Side-chain swaps in a minibinder against a sulfur carrier protein

The target is the molybdopterin synthase sulfur carrier subunit from Alphaproteobacteria.

Target sequence: MKLVYFASVREAIGLSSEEFDVPQDACTVGDLVVRISARSEDHARALHDLPRLRFALDQNMATADTPLLGAQELAIFPPVTGG

Starting binder sequence: MRELIRELRRVLRGYIEEYERTGDVEFMGVFNRFVEYKNRLLAQRPGSLEEIADRLLDVRDDFFDVIEEKIGGDEHLMQDARFIRRMLRKNLRQ

In silico complex, binder last:
Amino acid sequence: MKLVYFASVREAIGLSSEEFDVPQDACTVGDLVVRISARSEDHARALHDLPRLRFALDQNMATADTPLLGAQELAIFPPVTGG
Amino acid sequence: MRELIRELRRVLRGYIEEYERTGDVEFMGVFNRFVEYKNRLLAQRPGSLEEIADRLLDVRDDFFDVIEEKIGGDEHLMQDARFIRRMLRKNLRQ
Repeated sequence: MKLVYFASVREAIGLSSEEFDVPQDACTVGDLVVRISARSEDHARALHDLPRLRFALDQNMATADTPLLGAQELAIFPPVTGG
Repeated sequence: MRELIRELRRVLRGYIEEYERTGDVEFMGVFNRFVEYKNRLLAQRPGSLEEIADRLLDVRDDFFDVIEEKIGGDEHLMQDARFIRRMLRKNLRQ
């Protein structure tokens, strides 16, 4: 699966995108993000507050509870600022 | 319909002005504004999704044509712009 990082998430991780092998036991976006966060300390810091992140799965807005269902791309955005 | 479209164009001009002031655009905020106005337009005209989507996609193109020109060679900001522009095509028609 291709991971695409936006704005301050990209800055914190130091990558605009990367390939990630989806574990067979990862069922939802949240399951996958937990696994991504274990990749480095930078990933952990960027992704630790999962409920505040924004996601798009194959260019559809998604939440941590959204099933992966063979999706090819996950985009991760920081929280939207107030206004 | 025309009043809400005019209002959306005014809101979007605010994002361009913010870019001119700060050098940044919160493109997820732009996406959320399009979805907000789509929902408001559908509330006024239930069953008119195709017409509303066509009209909003014109507004999208007007906005992104301008902001992409201003961004120019900022690769990361252009990546963000192009991603949200493409995502709107899918999301405004559903």

All structures and binding effects described here are computed predictions, and none has been measured.

Design 1. L49Q+Q79R+F83R is applied to the starting binder, the first working design. Binder F83, on helix 4, rests against target F6, A56, Q59, A75 and F77, while Q79 only grazes the target and L49 makes no lasting contact. The predicted binding outcome is a large loss. No reliable pose emerges, but a charged arginine plausibly suits the largely nonpolar patch under position 83 poorly.

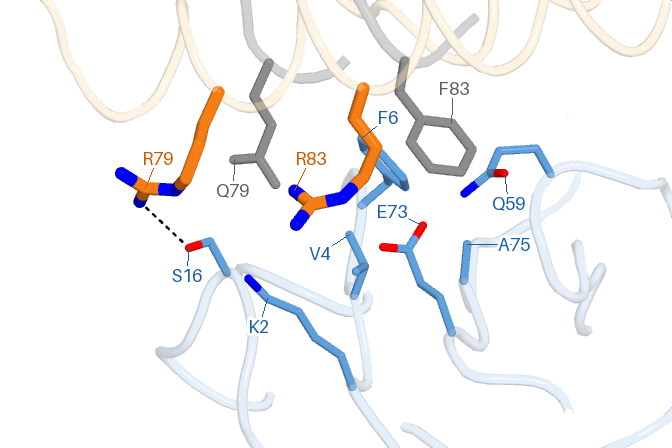
Binder swaps F83R+Q79R near target V4, F6, S16, Q59 and A75, with old side chains gray, new ones orange and target residues blue. In every panel, a dashed line is a polar contact in that particular model; only those that persist from model to model count as bonds in the text.

Design 2. E26G+M28Y+Q79S changes the binder's loop residue E26, which lies against target V80 and hydrogen-bonds to T81, including its backbone. It also replaces lightly engaged Q79 and helix 2 residue M28, which contacts target M61, F77 and V80. Should these swaps be made, recognition is expected to deteriorate. The new arrangement is uncertain, though glycine cannot supply glutamate's hydrogen bonds, and a rigid ring may fit less well than flexible methionine.

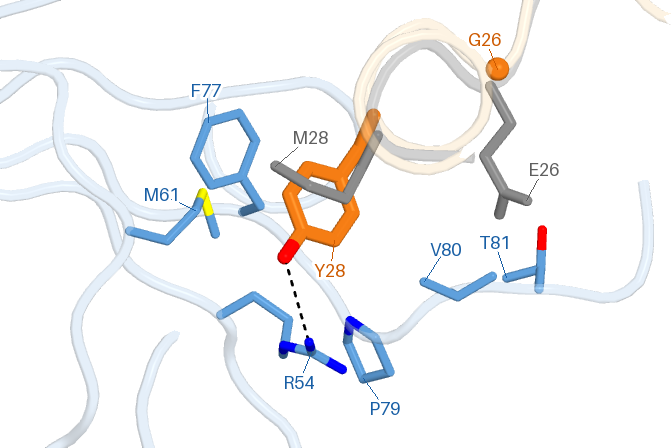
Binder swaps M28Y+E26G near target M61, F77, V80 and T81.

Design 3. F83I+K90N replaces the binder's ring on the patch around target F6, along with the helix 4 lysine that hydrogen-bonds to the backbone of target D58. So edited, the binder is predicted to bind much less strongly. It cannot be placed with confidence. Isoleucine may lack the ring's broad face, or asparagine the lysine's reach.

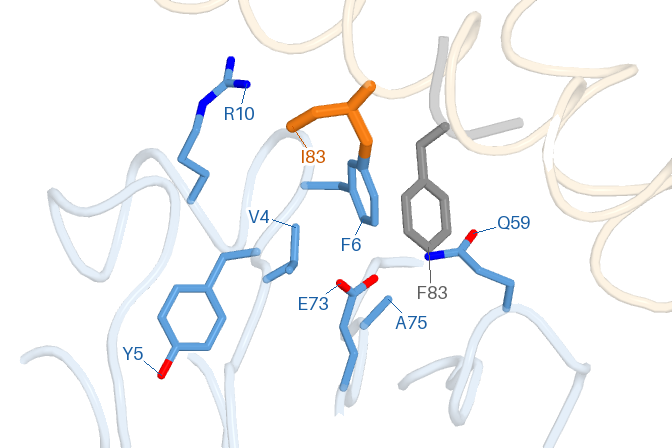
Binder swap F83I near target V4, F6, Q59 and A75.

Design 4. E26Y+H76Y alters the binder's link to target T81 and its helix 4 histidine, which leans on target R10 and hydrogen-bonds to it. Against the working design, the computed outcome is a large loss. Without a dependable pose the cause is unclear, although either bulky tyrosine could disrupt a polar contact.

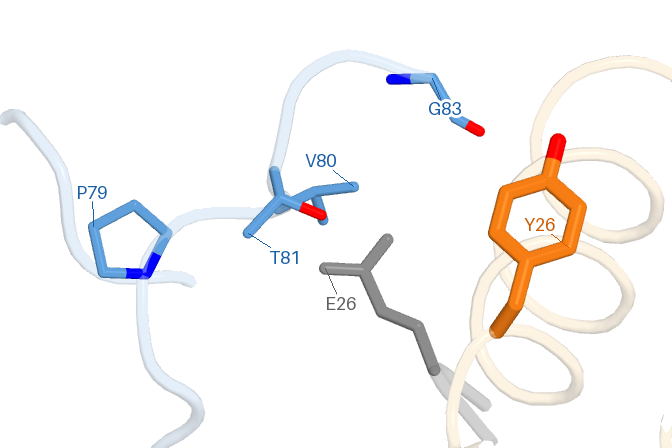
Binder swap E26Y, overlaid on the earlier design's pose, near target P79, V80 and T81.

Design 5. N32D+V66E adds acids at binder position 32, where a helix 2 asparagine brushes target V80, and at position 66, on helix 3 outside the interface. With these swaps, modelled recognition improves. Binder D32 forms a salt bridge with target R54, while E66 remains out of contact, so the new charge pair is the likelier cause. Both swaps enter the working design.

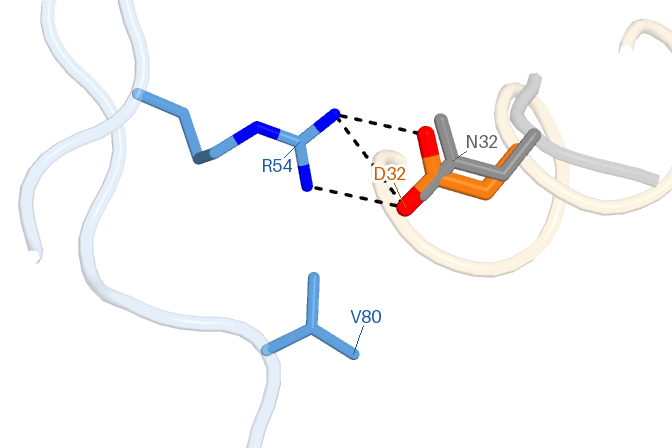
Binder swap N32D near target R54 and V80.

Design 6. E26G+R86M removes the binder side chain bonded to target T81 and replaces a helix 4 arginine that just reaches target Q59. The edited binder is expected to bind less strongly. Its G26 loses touch with the target, while M86 settles against target Q59 and binder M87 gains contact with target A56. The added packing apparently fails to repay the lost hydrogen bonds.

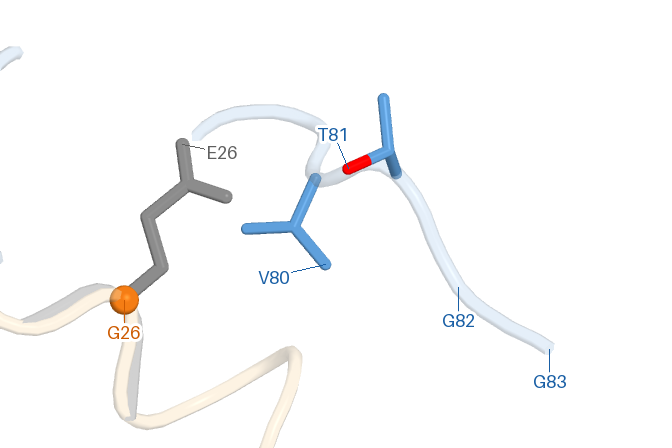
Binder swap E26G near target V80, T81, G82 and G83.

Design 7. E26D+F83W shortens the binder's acid at target T81 and enlarges its ring on target F6, Q59, A75 and F77. The predicted result is a loss. Binder W83 keeps those partners and adds target A56, but D26 only skims target V80, and binder M28 loses its contact there. Aspartate seems too short to reach T81 despite its matching charge, though tryptophan may carry a cost too.

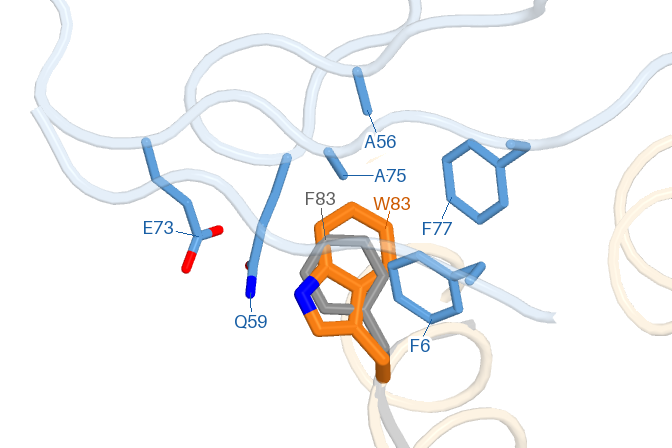
Binder swap F83W near target F6, A56, Q59, A75 and F77.

Design 8. L88I+N91R changes binder helix 4, where L88 has no persistent target partner and N91 hydrogen-bonds to the backbone of target Q59. Should both swaps be made, recognition is predicted to continue about unaltered. Neither new residue holds a contact, while binder M87 gains one with target A56. The lost hydrogen bond may be minor or offset by that packing. The working design stays as it is.

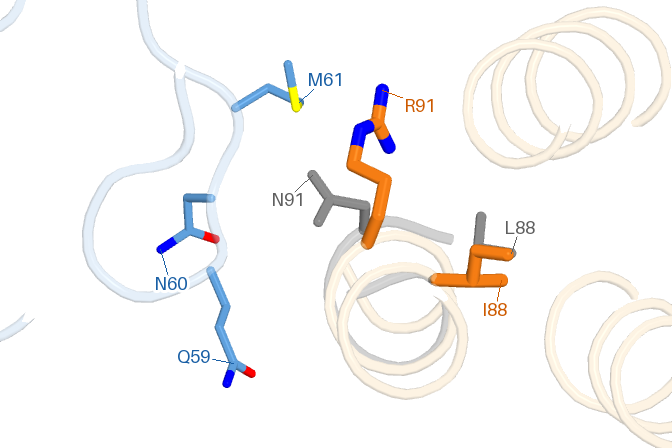
Binder swaps N91R+L88I near target Q59, N60 and M61.

Design 9. E26T+D32N replaces the binder acids that engage target T81 and R54. If edited this way, the binder is computed to bind far less strongly. Both new residues merely graze target V80, and the hydrogen bonds and salt bridge are gone. Each loss probably contributes, in keeping with designs 5 to 7.

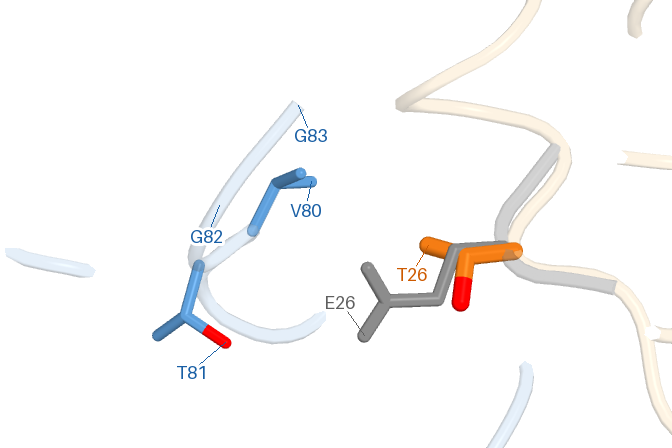
Binder swap E26T near target V80, T81, G82 and G83.

Design 10. F31Y+H76E+F83Q changes binder F31, which sits on helix 2 against target M61, along with the histidine at target R10 and the ring on the F6 patch. The modelled outcome is a large loss. No trustworthy pose is available to apportion it. Polar glutamine at position 83 is one suspect, since it offers little nonpolar surface to the patch.

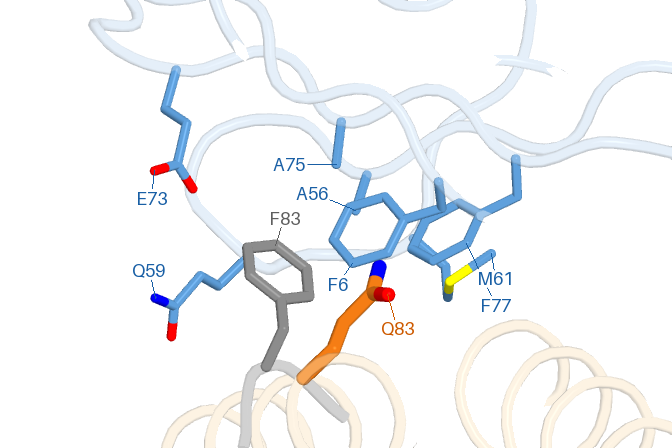
Binder swap F83Q, overlaid on the earlier design's pose, near target F6, Q59, A75 and F77.

Design 11. M28G+H76D removes the binder methionine nestled among target R54, M61, F77 and V80, and replaces the histidine at target R10. With these swaps, predicted recognition deteriorates sharply. Binder D76 forms a salt bridge with target R10 and the G28 backbone hydrogen-bonds to target R54, but binder E26 loses its bond to the target T81 backbone. The new polar contacts apparently cannot replace methionine's packing, and glycine may also loosen helix 2.

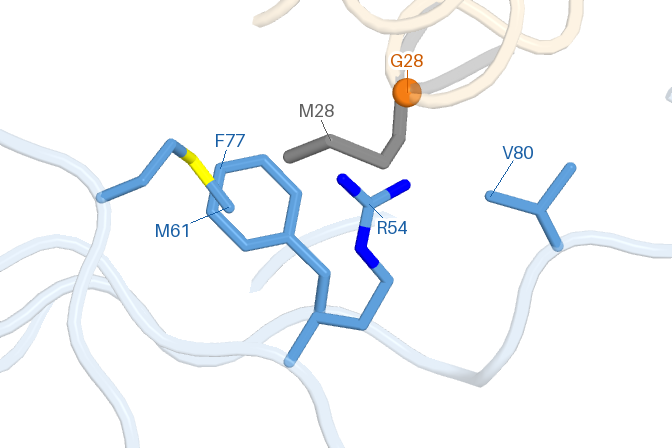
Binder swap M28G near target R54, M61, F77 and V80.

Design 12. H76L+Q79R+L88I changes binder helix 4, where H76 bonds to target R10, Q79 lightly touches target V4, F6 and S16, and L88 has no steady partner. This binder is expected to bind more strongly. Its L76 still rests on target R10, and its M87 gains target A56. Binder R79 lies against target S16 and hydrogen-bonds to the backbones of Y5 and S16, which may outweigh the like charge of nearby R10, though no swap is tested alone. All three enter the working design.

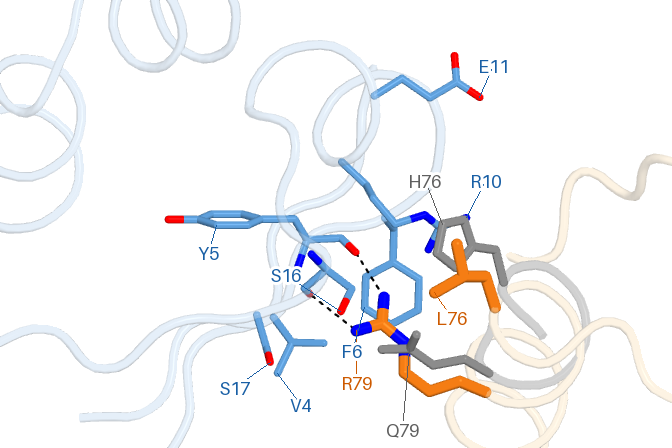
Binder swaps Q79R+H76L near target Y5, F6, R10 and S16.

Design 13. D80T+R86D alters binder D80, which sits on helix 4 against target F6 and forms a salt bridge with R10, and binder R86, at the fringe of target Q59. Relative to the working design, the predicted outcome is a large loss. The pose is unresolved, but threonine cannot pair charges with target R10, which may matter more with binder R79 close by. An acid at position 86 could add to the cost.

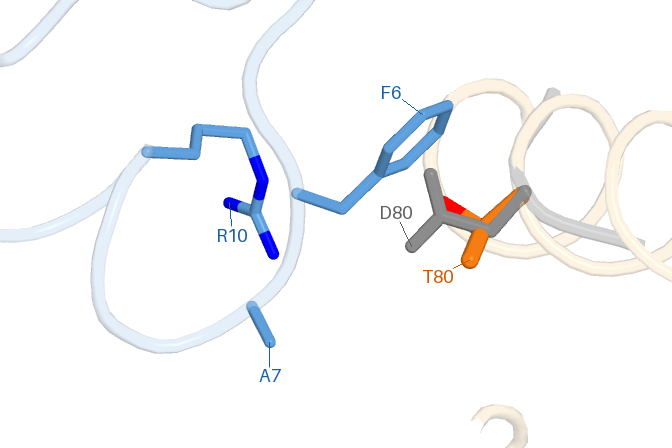
Binder swap D80T near target F6, A7 and R10.

Design 14. L57E+I84L changes binder L57, on helix 3 outside the interface, and binder I84, on helix 4 against target F77. Should these swaps be made, computed recognition improves. Binder L84 touches both target F6 and F77, and binder F83 trades target F77 for V4. Since E57 makes no lasting contact, a better fit from leucine's different branching is the likelier explanation. Both swaps are carried forward.

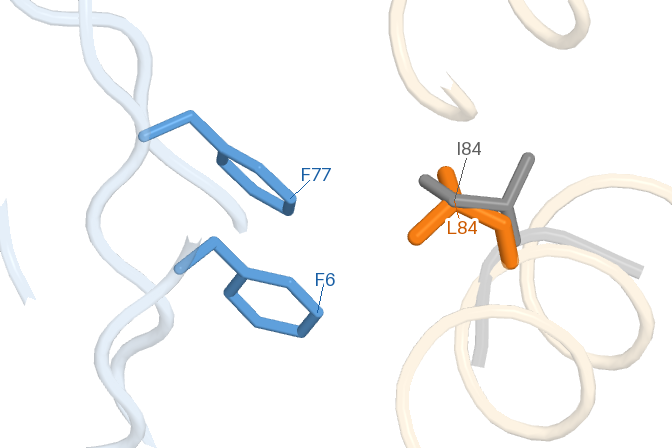
Binder swap I84L near target F6 and F77.

Design 15. R79Q+R86T+M87Y changes binder R79, now simply resting on target S16, binder R86, now against target Q59, and binder M87, which covers target A56, Q59 and M61. The edited binder is predicted to bind much less strongly. Its Y87 adds target A75 and F77, yet binder E26, F83 and L84 lose packing with target V80, E73 and F6, respectively. The larger ring may unseat its neighbours, and removing the arginines may also hurt.

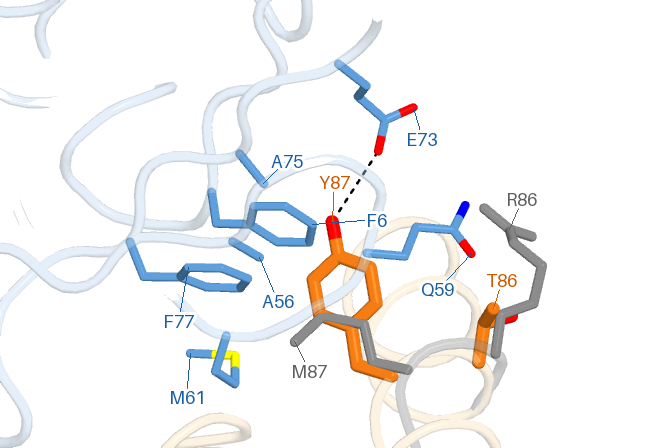
Binder swaps M87Y+R86T near target A56, Q59, M61, A75 and F77.

Design 16. D32Y+K90L replaces the binder's salt-bridge partner for target R54 and its hydrogen-bond donor to the target D58 backbone. The computed outcome is a large loss. There is no reliable pose to inspect, but neither new side chain can reproduce the old interaction, which is a plausible cause.

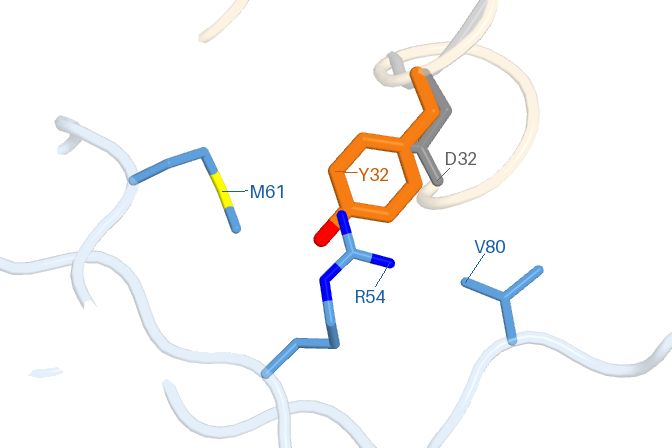
Binder swap D32Y, overlaid on the earlier design's pose, near target R54, M61 and V80.

The best overall is design 14, which carries N32D+L57E+V66E+H76L+Q79R+I84L+L88I. It is predicted to bind far better than the starting binder, and its interface is modelled with confidence.

Final binder sequence: MRELIRELRRVLRGYIEEYERTGDVEFMGVFDRFVEYKNRLLAQRPGSLEEIADRLEDVRDDFFDEIEEKIGGDELLMRDARFLRRMIRKNLRQ

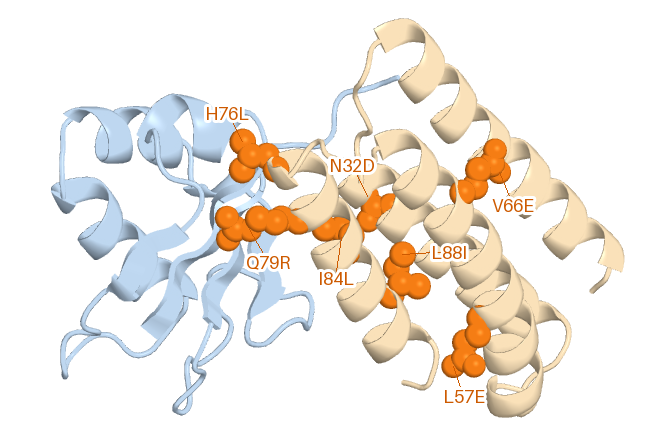
The whole final complex, with the target pale blue, the binder pale orange and side chains that differ from the start as orange spheres.

The predictions favor a closely fitted nonpolar centre. On binder helix 4, F83, L84 and M87 together cover target V4, F6, A56, Q59, M61, A75 and F77. From helix 2, M28 and F31 meet target M61, with M28 extending to F77 and V80. Phenylalanine appears to suit position 83, leucine 84, and flexible methionine 28 and 87.

Around that centre, they favor polar side chains of suitable charge and reach: binder D32 for target R54, binder D80 for target R10, and binder E26 for target T81. Binder K90 and Q94 add hydrogen bonds to the target's D58 backbone and to N60. Leucine at binder position 76 with arginine at 79 suits the edge by target R10 and S16.

Because the swaps come in groups, these preferences are inferences. On that footing, the predictions argue against shortening or replacing binder E26, neutralizing D32 or D80, exchanging F83 even for another hydrophobic residue, stripping the side chain from position 28, or placing tyrosine at 28 or 87. They tend to favor new contacts that leave this core and its polar anchors in place.